# Designing a binder for Yarrowia 5-hydroxyisourate hydrolase

The target is 5-hydroxyisourate hydrolase from Yarrowia.

Target sequence: MERHPITCHILDTTRGRPAENVLCQIYRIGNVSGGPQRATSETEALGKARTNKDGRVALWTLENSFPEFTTAPLPGLYKIRFETEQYFVTAANGDVEKTKSFFPFVDVHFTIPSPADAHYHIPLLISNYSYSTYRGS

Starting binder: DEDEEAVEKVAYVLREIAKDMSEESGSPVTLTVTFKSADGKPELTVTFKANEPNPAQRAVMAFIIATLFQELLAQRRRQ

The predicted pose of the binder on its target:
Amino acid sequence: MERHPITCHILDTTRGRPAENVLCQIYRIGNVSGGPQRATSETEALGKARTNKDGRVALWTLENSFPEFTTAPLPGLYKIRFETEQYFVTAANGDVEKTKSFFPFVDVHFTIPSPADAHYHIPLLISNYSYSTYRGS
Amino acid sequence: DEDEEAVEKVAYVLREIAKDMSEESGSPVTLTVTFKSADGKPELTVTFKANEPNPAQRAVMAFIIATLFQELLAQRRRQ
């Protein structure tokens, strides 16, 4: 299994490099019209992972029983929480002024409709003072 | 050189975005990034090519390029 149906990629725009070792937590927080009506939670993550050295999450460690998550995108309302504060502390490399970020974390909400695409990629561009996301497909 | 370093940071980010777009769309997206500075006036040129035209990808890329360039210039010019 090379990747799960939902992936993400974090790039540090200030430093021009991937944001490595960022804790990411994925939640399914709602059902969508025409899709499966499954249990949801705003507080219990489906899974978590840390970005690799390329700033990517391809595979999640599942914290709840949700086996179809690994094979195809399940329609629903989702959130990924990117725990970016500690990343900036580490990336500052001892420069106290660069440890600070206006954002304690970043939440990206997105909808997977019914019918769903085969794969969803959630990009995040971060700096100490801004973030951006986009839909590239 | 500070100009070259700034361009390399922008180029890296843009190339990673193009890689993701290629994988998500199933069509190759390539970028060529060229920086030139004529008499202290920096110019960044990004050539965006896709085998199958996608206006949404072009709009997103143009926005990201403009944002990255302005932010890097602002950081570099801080006294």

All structures and outcomes here are computed, and none has been confirmed by experiment.

## Contacts along the two helices

In the binder's first helix, Y12 lies against the target's G16, R17 and P18. E16 touches target H9 and L11 and forms a salt bridge with R56, K19 sits near that arginine, and E24 touches target H121. Is predicted binding lower or higher after Y12→N, E16→D, K19→Q and E24→A?

Lower than for the starting design, which remains the reference, the best so far. D16 keeps the salt bridge, but N12 offers only a hydrogen bond to the target's G16 backbone, and Q19 and A24 make no lasting contact. Lost packing may be the cost.

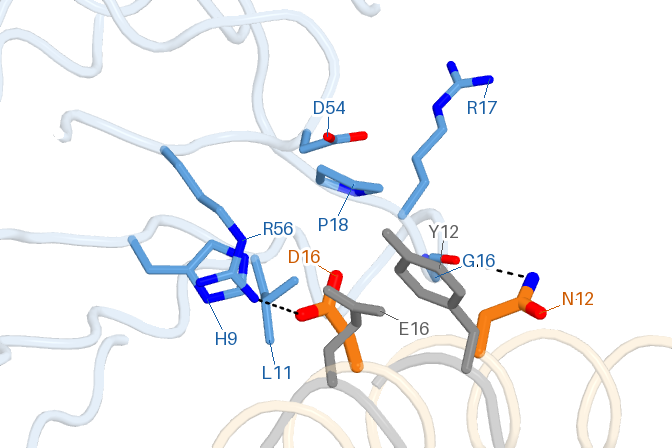
E16→D and Y12→N near target H9, L11, G16, P18 and R56, with old side chains gray, new ones orange and the target blue. Throughout, dashed lines are the polar contacts of just the one model drawn; a bond that most other predictions lack is treated as absent in the text.

How would modelled binding shift with Y12→M, E16→P, E23→A and E71→L? Binder E23 has no stable contact, while E71 grazes target T13 and S130.

It would likely weaken greatly, and no reliable complex emerges. Proline may disrupt the helix as well as removing the salt bridge.

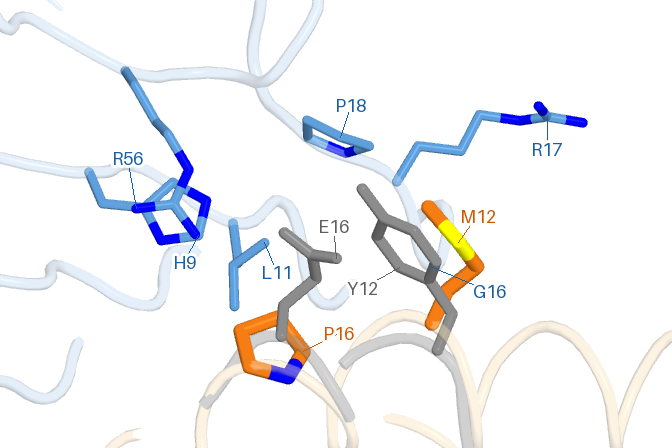
E16→P and Y12→M near target L11, P18 and R56.

Binder D20 hydrogen-bonds to target H9 and H121 and pairs with R56. K9 rests on target R15 and G16, V60 on Y134, and Q57 brushes G136. Do K9→R, D20→L, Q57→L and V60→L strengthen predicted binding?

No, it gets far weaker, and the binder's placement becomes uncertain. Leucine cannot reproduce D20's polar bonds, a plausible cause.

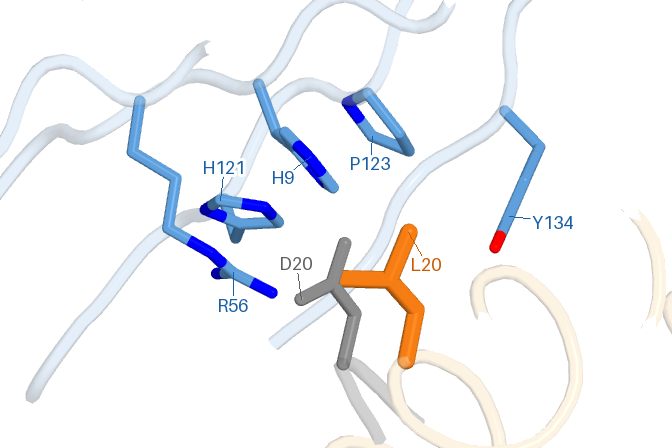
D20→L near target H9, R56 and H121.

In the binder's second helix, I64 nestles against target L125 and Y134. Does I64→K, together with E24→H and Q57→H, do anything to computed binding?

Yes, it weakens it sharply, leaving no trustworthy arrangement. A charged lysine probably suits this hydrophobic patch poorly.

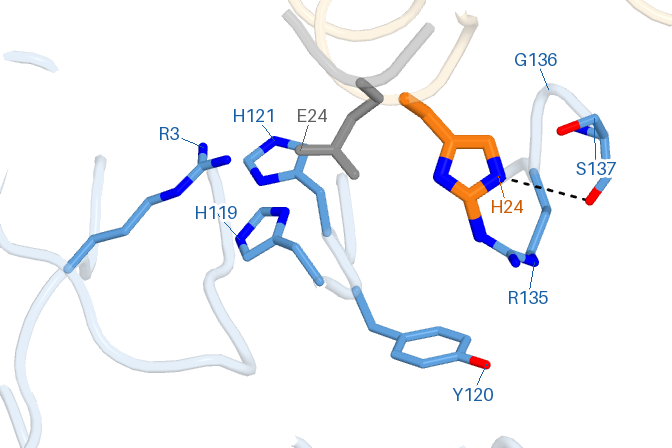
E24→H near target R3, H121 and S137.

Binder L68 leans on target T13. Is predicted binding lower or higher after L68→V, I64→V and E23→D?

Lower. V64 reaches target Y134 but not L125, V68 loses T13, and D23 stays unengaged. The valines seem too short to fill the space.

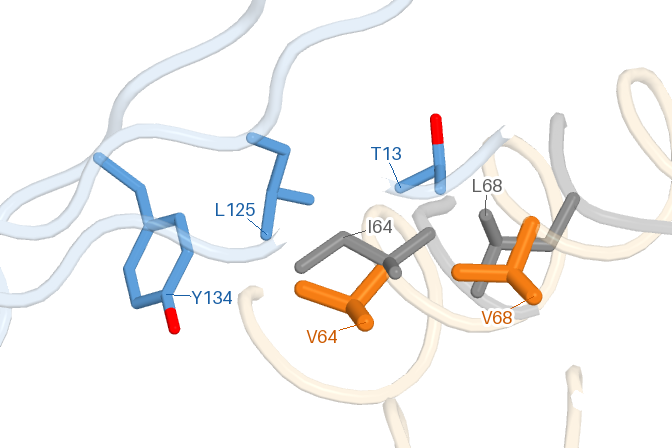
I64→V and L68→V near target T13, L125 and Y134.

## The surface from target L11 to P18

Binder V13 touches target T13, while F48, in a strand, has no lasting target contact. How would modelled binding shift with K9→R, Y12→F, V13→I and F48→M?

It would probably strengthen, and this design becomes the reference. R9 and F12 keep their predecessors' contacts, M48 makes none, and I13 adds target L11 and G16. Fuller hydrophobic packing may explain the gain, though no substitution is tested alone.

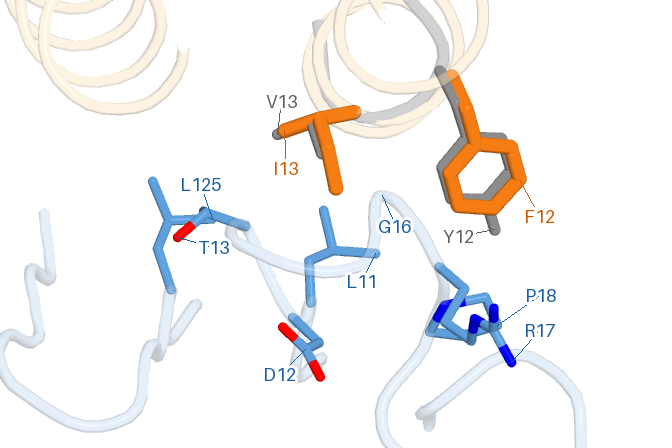
Y12→F and V13→I near target L11, T13, G16, R17 and P18.

Binder F12 and I13 now cover this surface, alongside E16 and its salt bridge. Do F12→G, I13→V and E16→K strengthen predicted binding?

No, it falls steeply, and no dependable complex forms. Glycine removes the ring, valine shortens the reach, and lysine may be repelled by target R56.

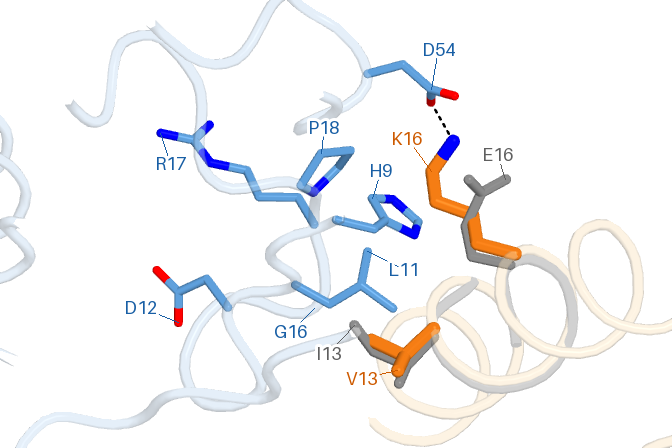
I13→V and E16→K near target H9, L11 and G16.

## Around target L125 and Y134

Binder T67, in the second helix, makes no stable target contact. Does T67→M do anything to computed binding?

Yes, it strengthens it, so M67 joins the reference. Its longer, flexible side chain brushes target T13, L125 and S132, perhaps filling a gap. Those contacts are light and others are lost elsewhere, so the explanation is tentative.

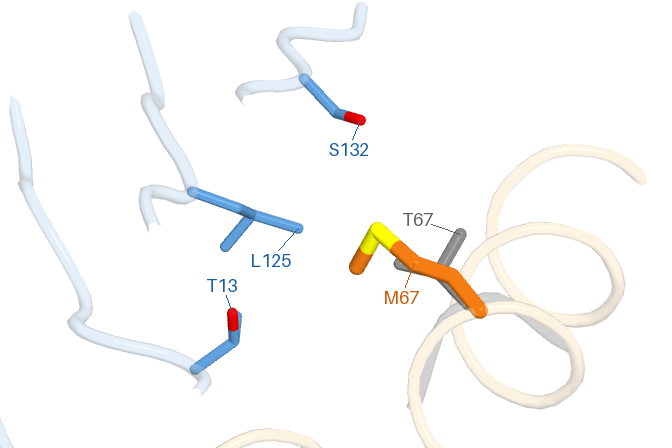
T67→M near target T13, L125 and S132.

Binder M21 grazes target Y134, V60 rests on it, and A56 is unengaged. Is predicted binding lower or higher after M21→F, A56→H and V60→I?

Neither; it is essentially the same, and the reference stands. F21 settles against target Y134 and G136, I60 keeps Y134, and H56 finds no partner. The added packing brings no evident net benefit.

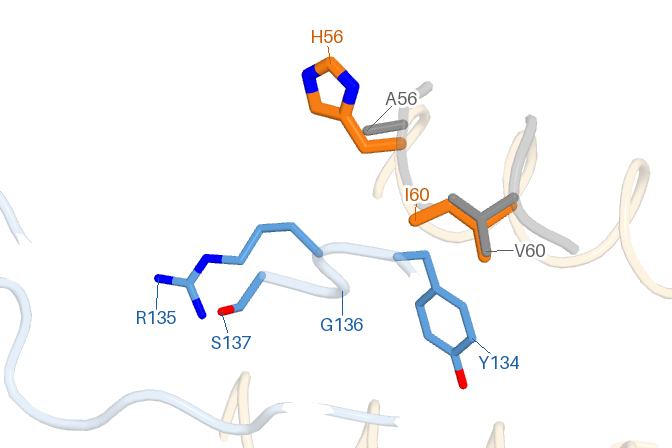
V60→I and A56→H near target Y134 and G136.

## Around target R3, R56 and H121

In the reference, binder E24 pairs with target R3 and touches H121, F12 covers G16 to P18, and E16 pairs with R56. How would modelled binding shift with F12→R, E16→L and E24→I?

It would likely weaken greatly. R12 hydrogen-bonds to the target backbone but approaches the positive R17. L16 and I24 still pack, yet lose their salt bridges. Poorer charge matching is a likely reason.

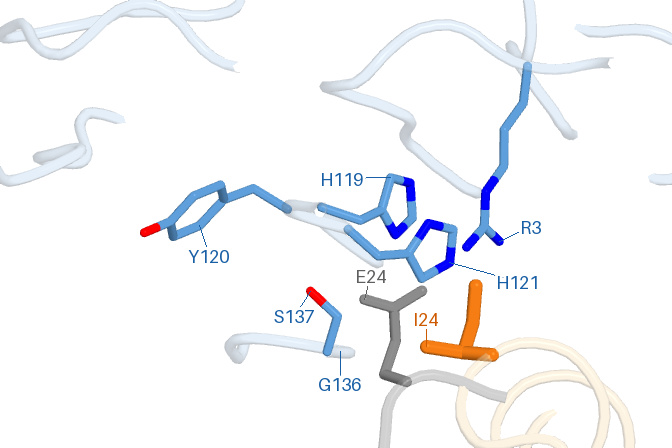
E24→I near target R3, H121 and S137.

Binder D20 holds target H9, R56 and H121, Q75 hydrogen-bonds to the target's T14 backbone, and N54 is an unengaged loop residue. Do D20→P, N54→D and Q75→I strengthen predicted binding?

No, it gets much weaker. P20 touches only target S137, I75 merely grazes T14, and D54 contacts nothing. Lost polar bonds and a proline within the helix could both contribute.

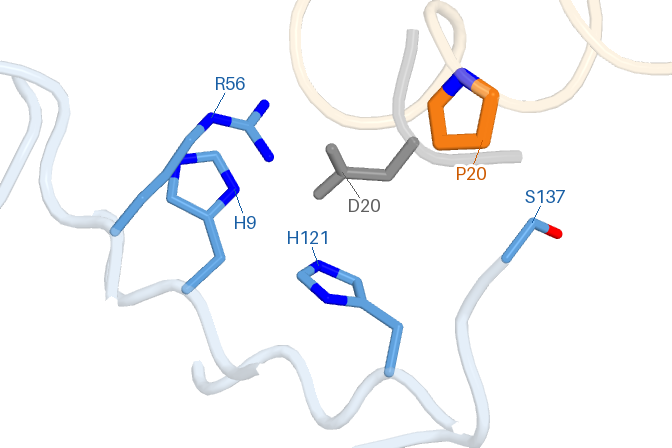
D20→P near target H9, R56, H121 and S137.

Binder E23 now brushes target R3, which also pairs with E24. Do E23→K, E24→S, V60→Q and Q75→M do anything to computed binding?

Yes, they weaken it severely. K23 brings positive charge near target R3 and R56, S24 loses contact, and M75 gives up the T14 hydrogen bond, while Q60 still touches Y134. Repulsion and lost polar bonds probably combine.

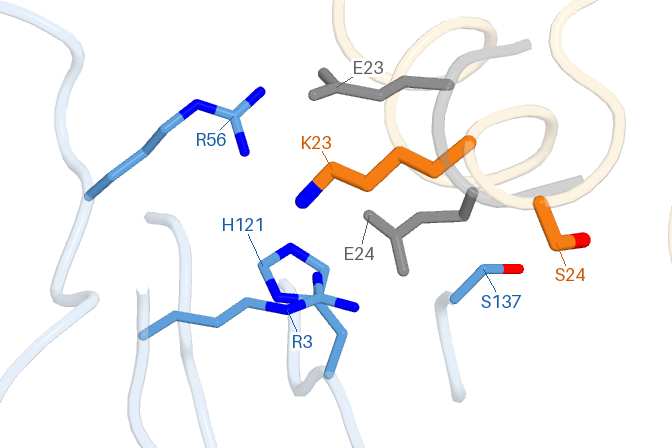
E24→S and E23→K near target R3, R56 and H121, with the old binder overlaid on the new pose.

## The target's T13 loop and the binder's scaffold

Binder E71 lightly touches target T13 and T14, M21 grazes Y134, and A6 has no stable contact. Is predicted binding lower or higher after A6→L, M21→F and E71→Q?

Higher, making this the reference. Q71 packs against target T13 and hydrogen-bonds to its backbone and side chain, F21 meets Y134 and G136, and L6 remains unengaged. Since F21 also appeared in a neutral trial, Q71's amide, which can donate hydrogen bonds, is a plausible but unproven source of the gain.

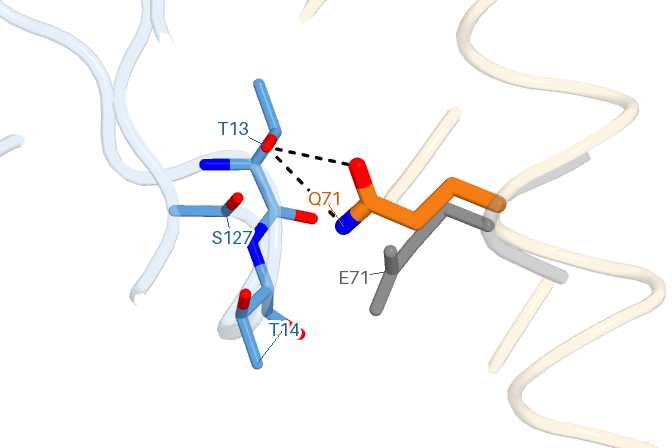
E71→Q near target T13, T14 and S127.

Binder P42 sits in a loop without lasting target contact. How would modelled binding shift with P42→K?

It would likely weaken greatly. K42 is also unengaged, but binder I17, D20 and E24 lose contacts with target L125, H9 and H121, respectively. Proline may help hold the fold in shape.

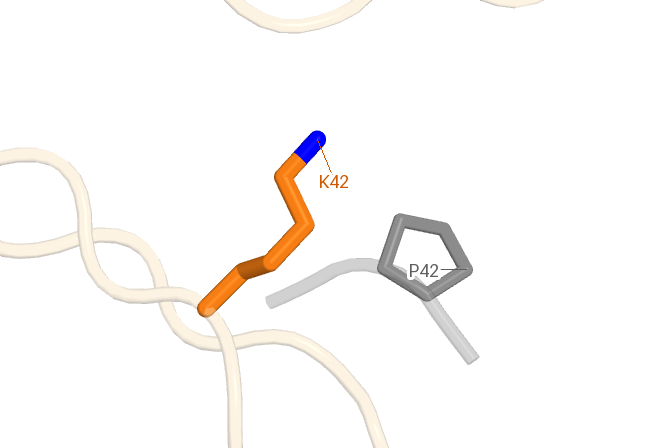
P42→K, with the old binder overlaid on the new pose and no target residue close enough to draw.

Binder K36, in the first strand, also lies away from the target. Does K36→L strengthen predicted binding?

No, it gets weaker. L36 makes no contact, and binder Q75 loses its hydrogen bond to target T14. How the two are linked is unclear.

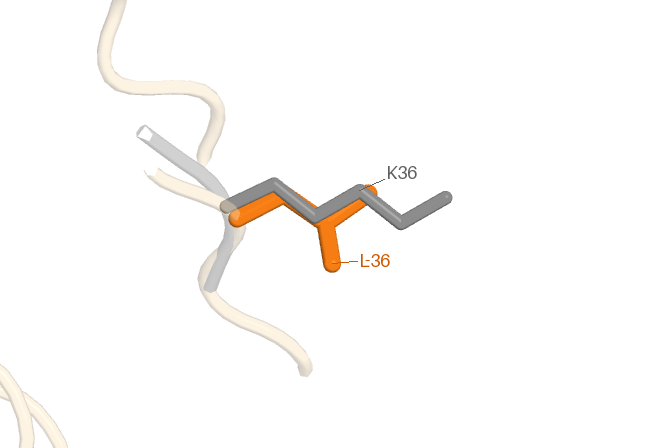
K36→L, with no target residue close enough to draw.

Binder L73, in the second helix, has no steady partner on the target. Does L73→N do anything to computed binding?

Yes, it weakens it. N73 stays unengaged, and Q75's bond to target T14 again disappears. Asparagine favors helices less than leucine does, so the effect may be indirect.

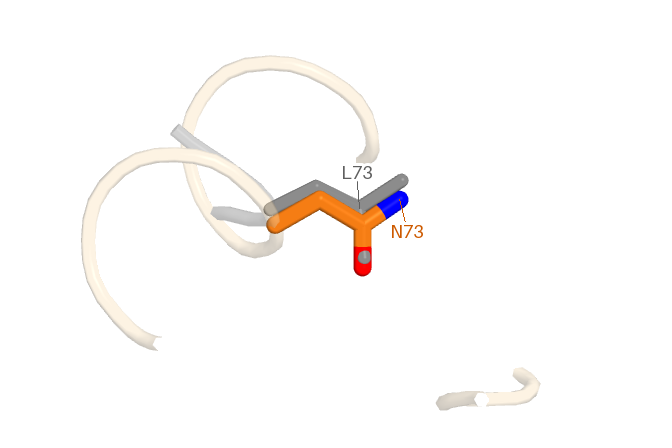
L73→N, with no target residue close enough to draw.

## What the target wants

The best design carries A6→L, K9→R, Y12→F, V13→I, M21→F, F48→M, T67→M and E71→Q. It is predicted to bind far better than the start, with a confidently modelled interface.

Final binder: DEDEELVERVAFILREIAKDFSEESGSPVTLTVTFKSADGKPELTVTMKANEPNPAQRAVMAFIIAMLFQQLLAQRRRQ

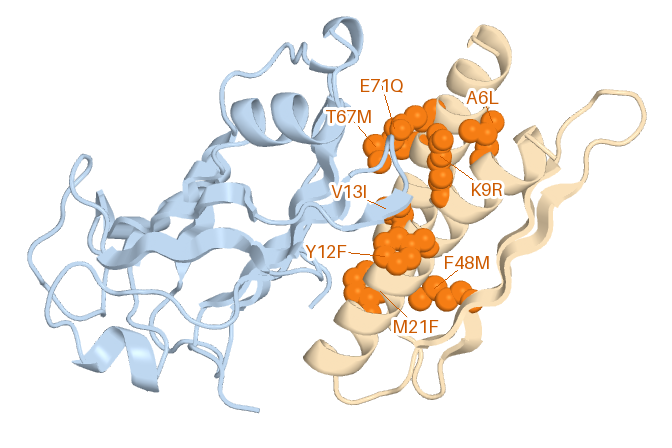
The final complex, with the target pale blue, the binder pale orange and side chains that differ from the start as orange spheres.

The predictions favor a hydrophobic center. An aromatic ring at binder position 12 covers target G16 to P18, and isoleucine at 13 reaches L11 and T13. Binder I17 and I64 meet target L125 and Y134, with F21 and V60 also on Y134, L68 on T13, and M67 nearby.

Around that center, they favor acidic binder residues at 16, 20 and 24, facing target H9, R56 and H121, and hydrogen-bond donors R9, Q71 and Q75 along the target's T13–T14 loop. Most of these preferences are inferred from grouped substitutions.

They disfavor positive charge near the target's arginines at binder positions 12, 16 and 23, prolines within the first helix, and smaller or charged side chains in the hydrophobic center. They also favor keeping binder K36, P42 and L73, even though these make no lasting contact with the target.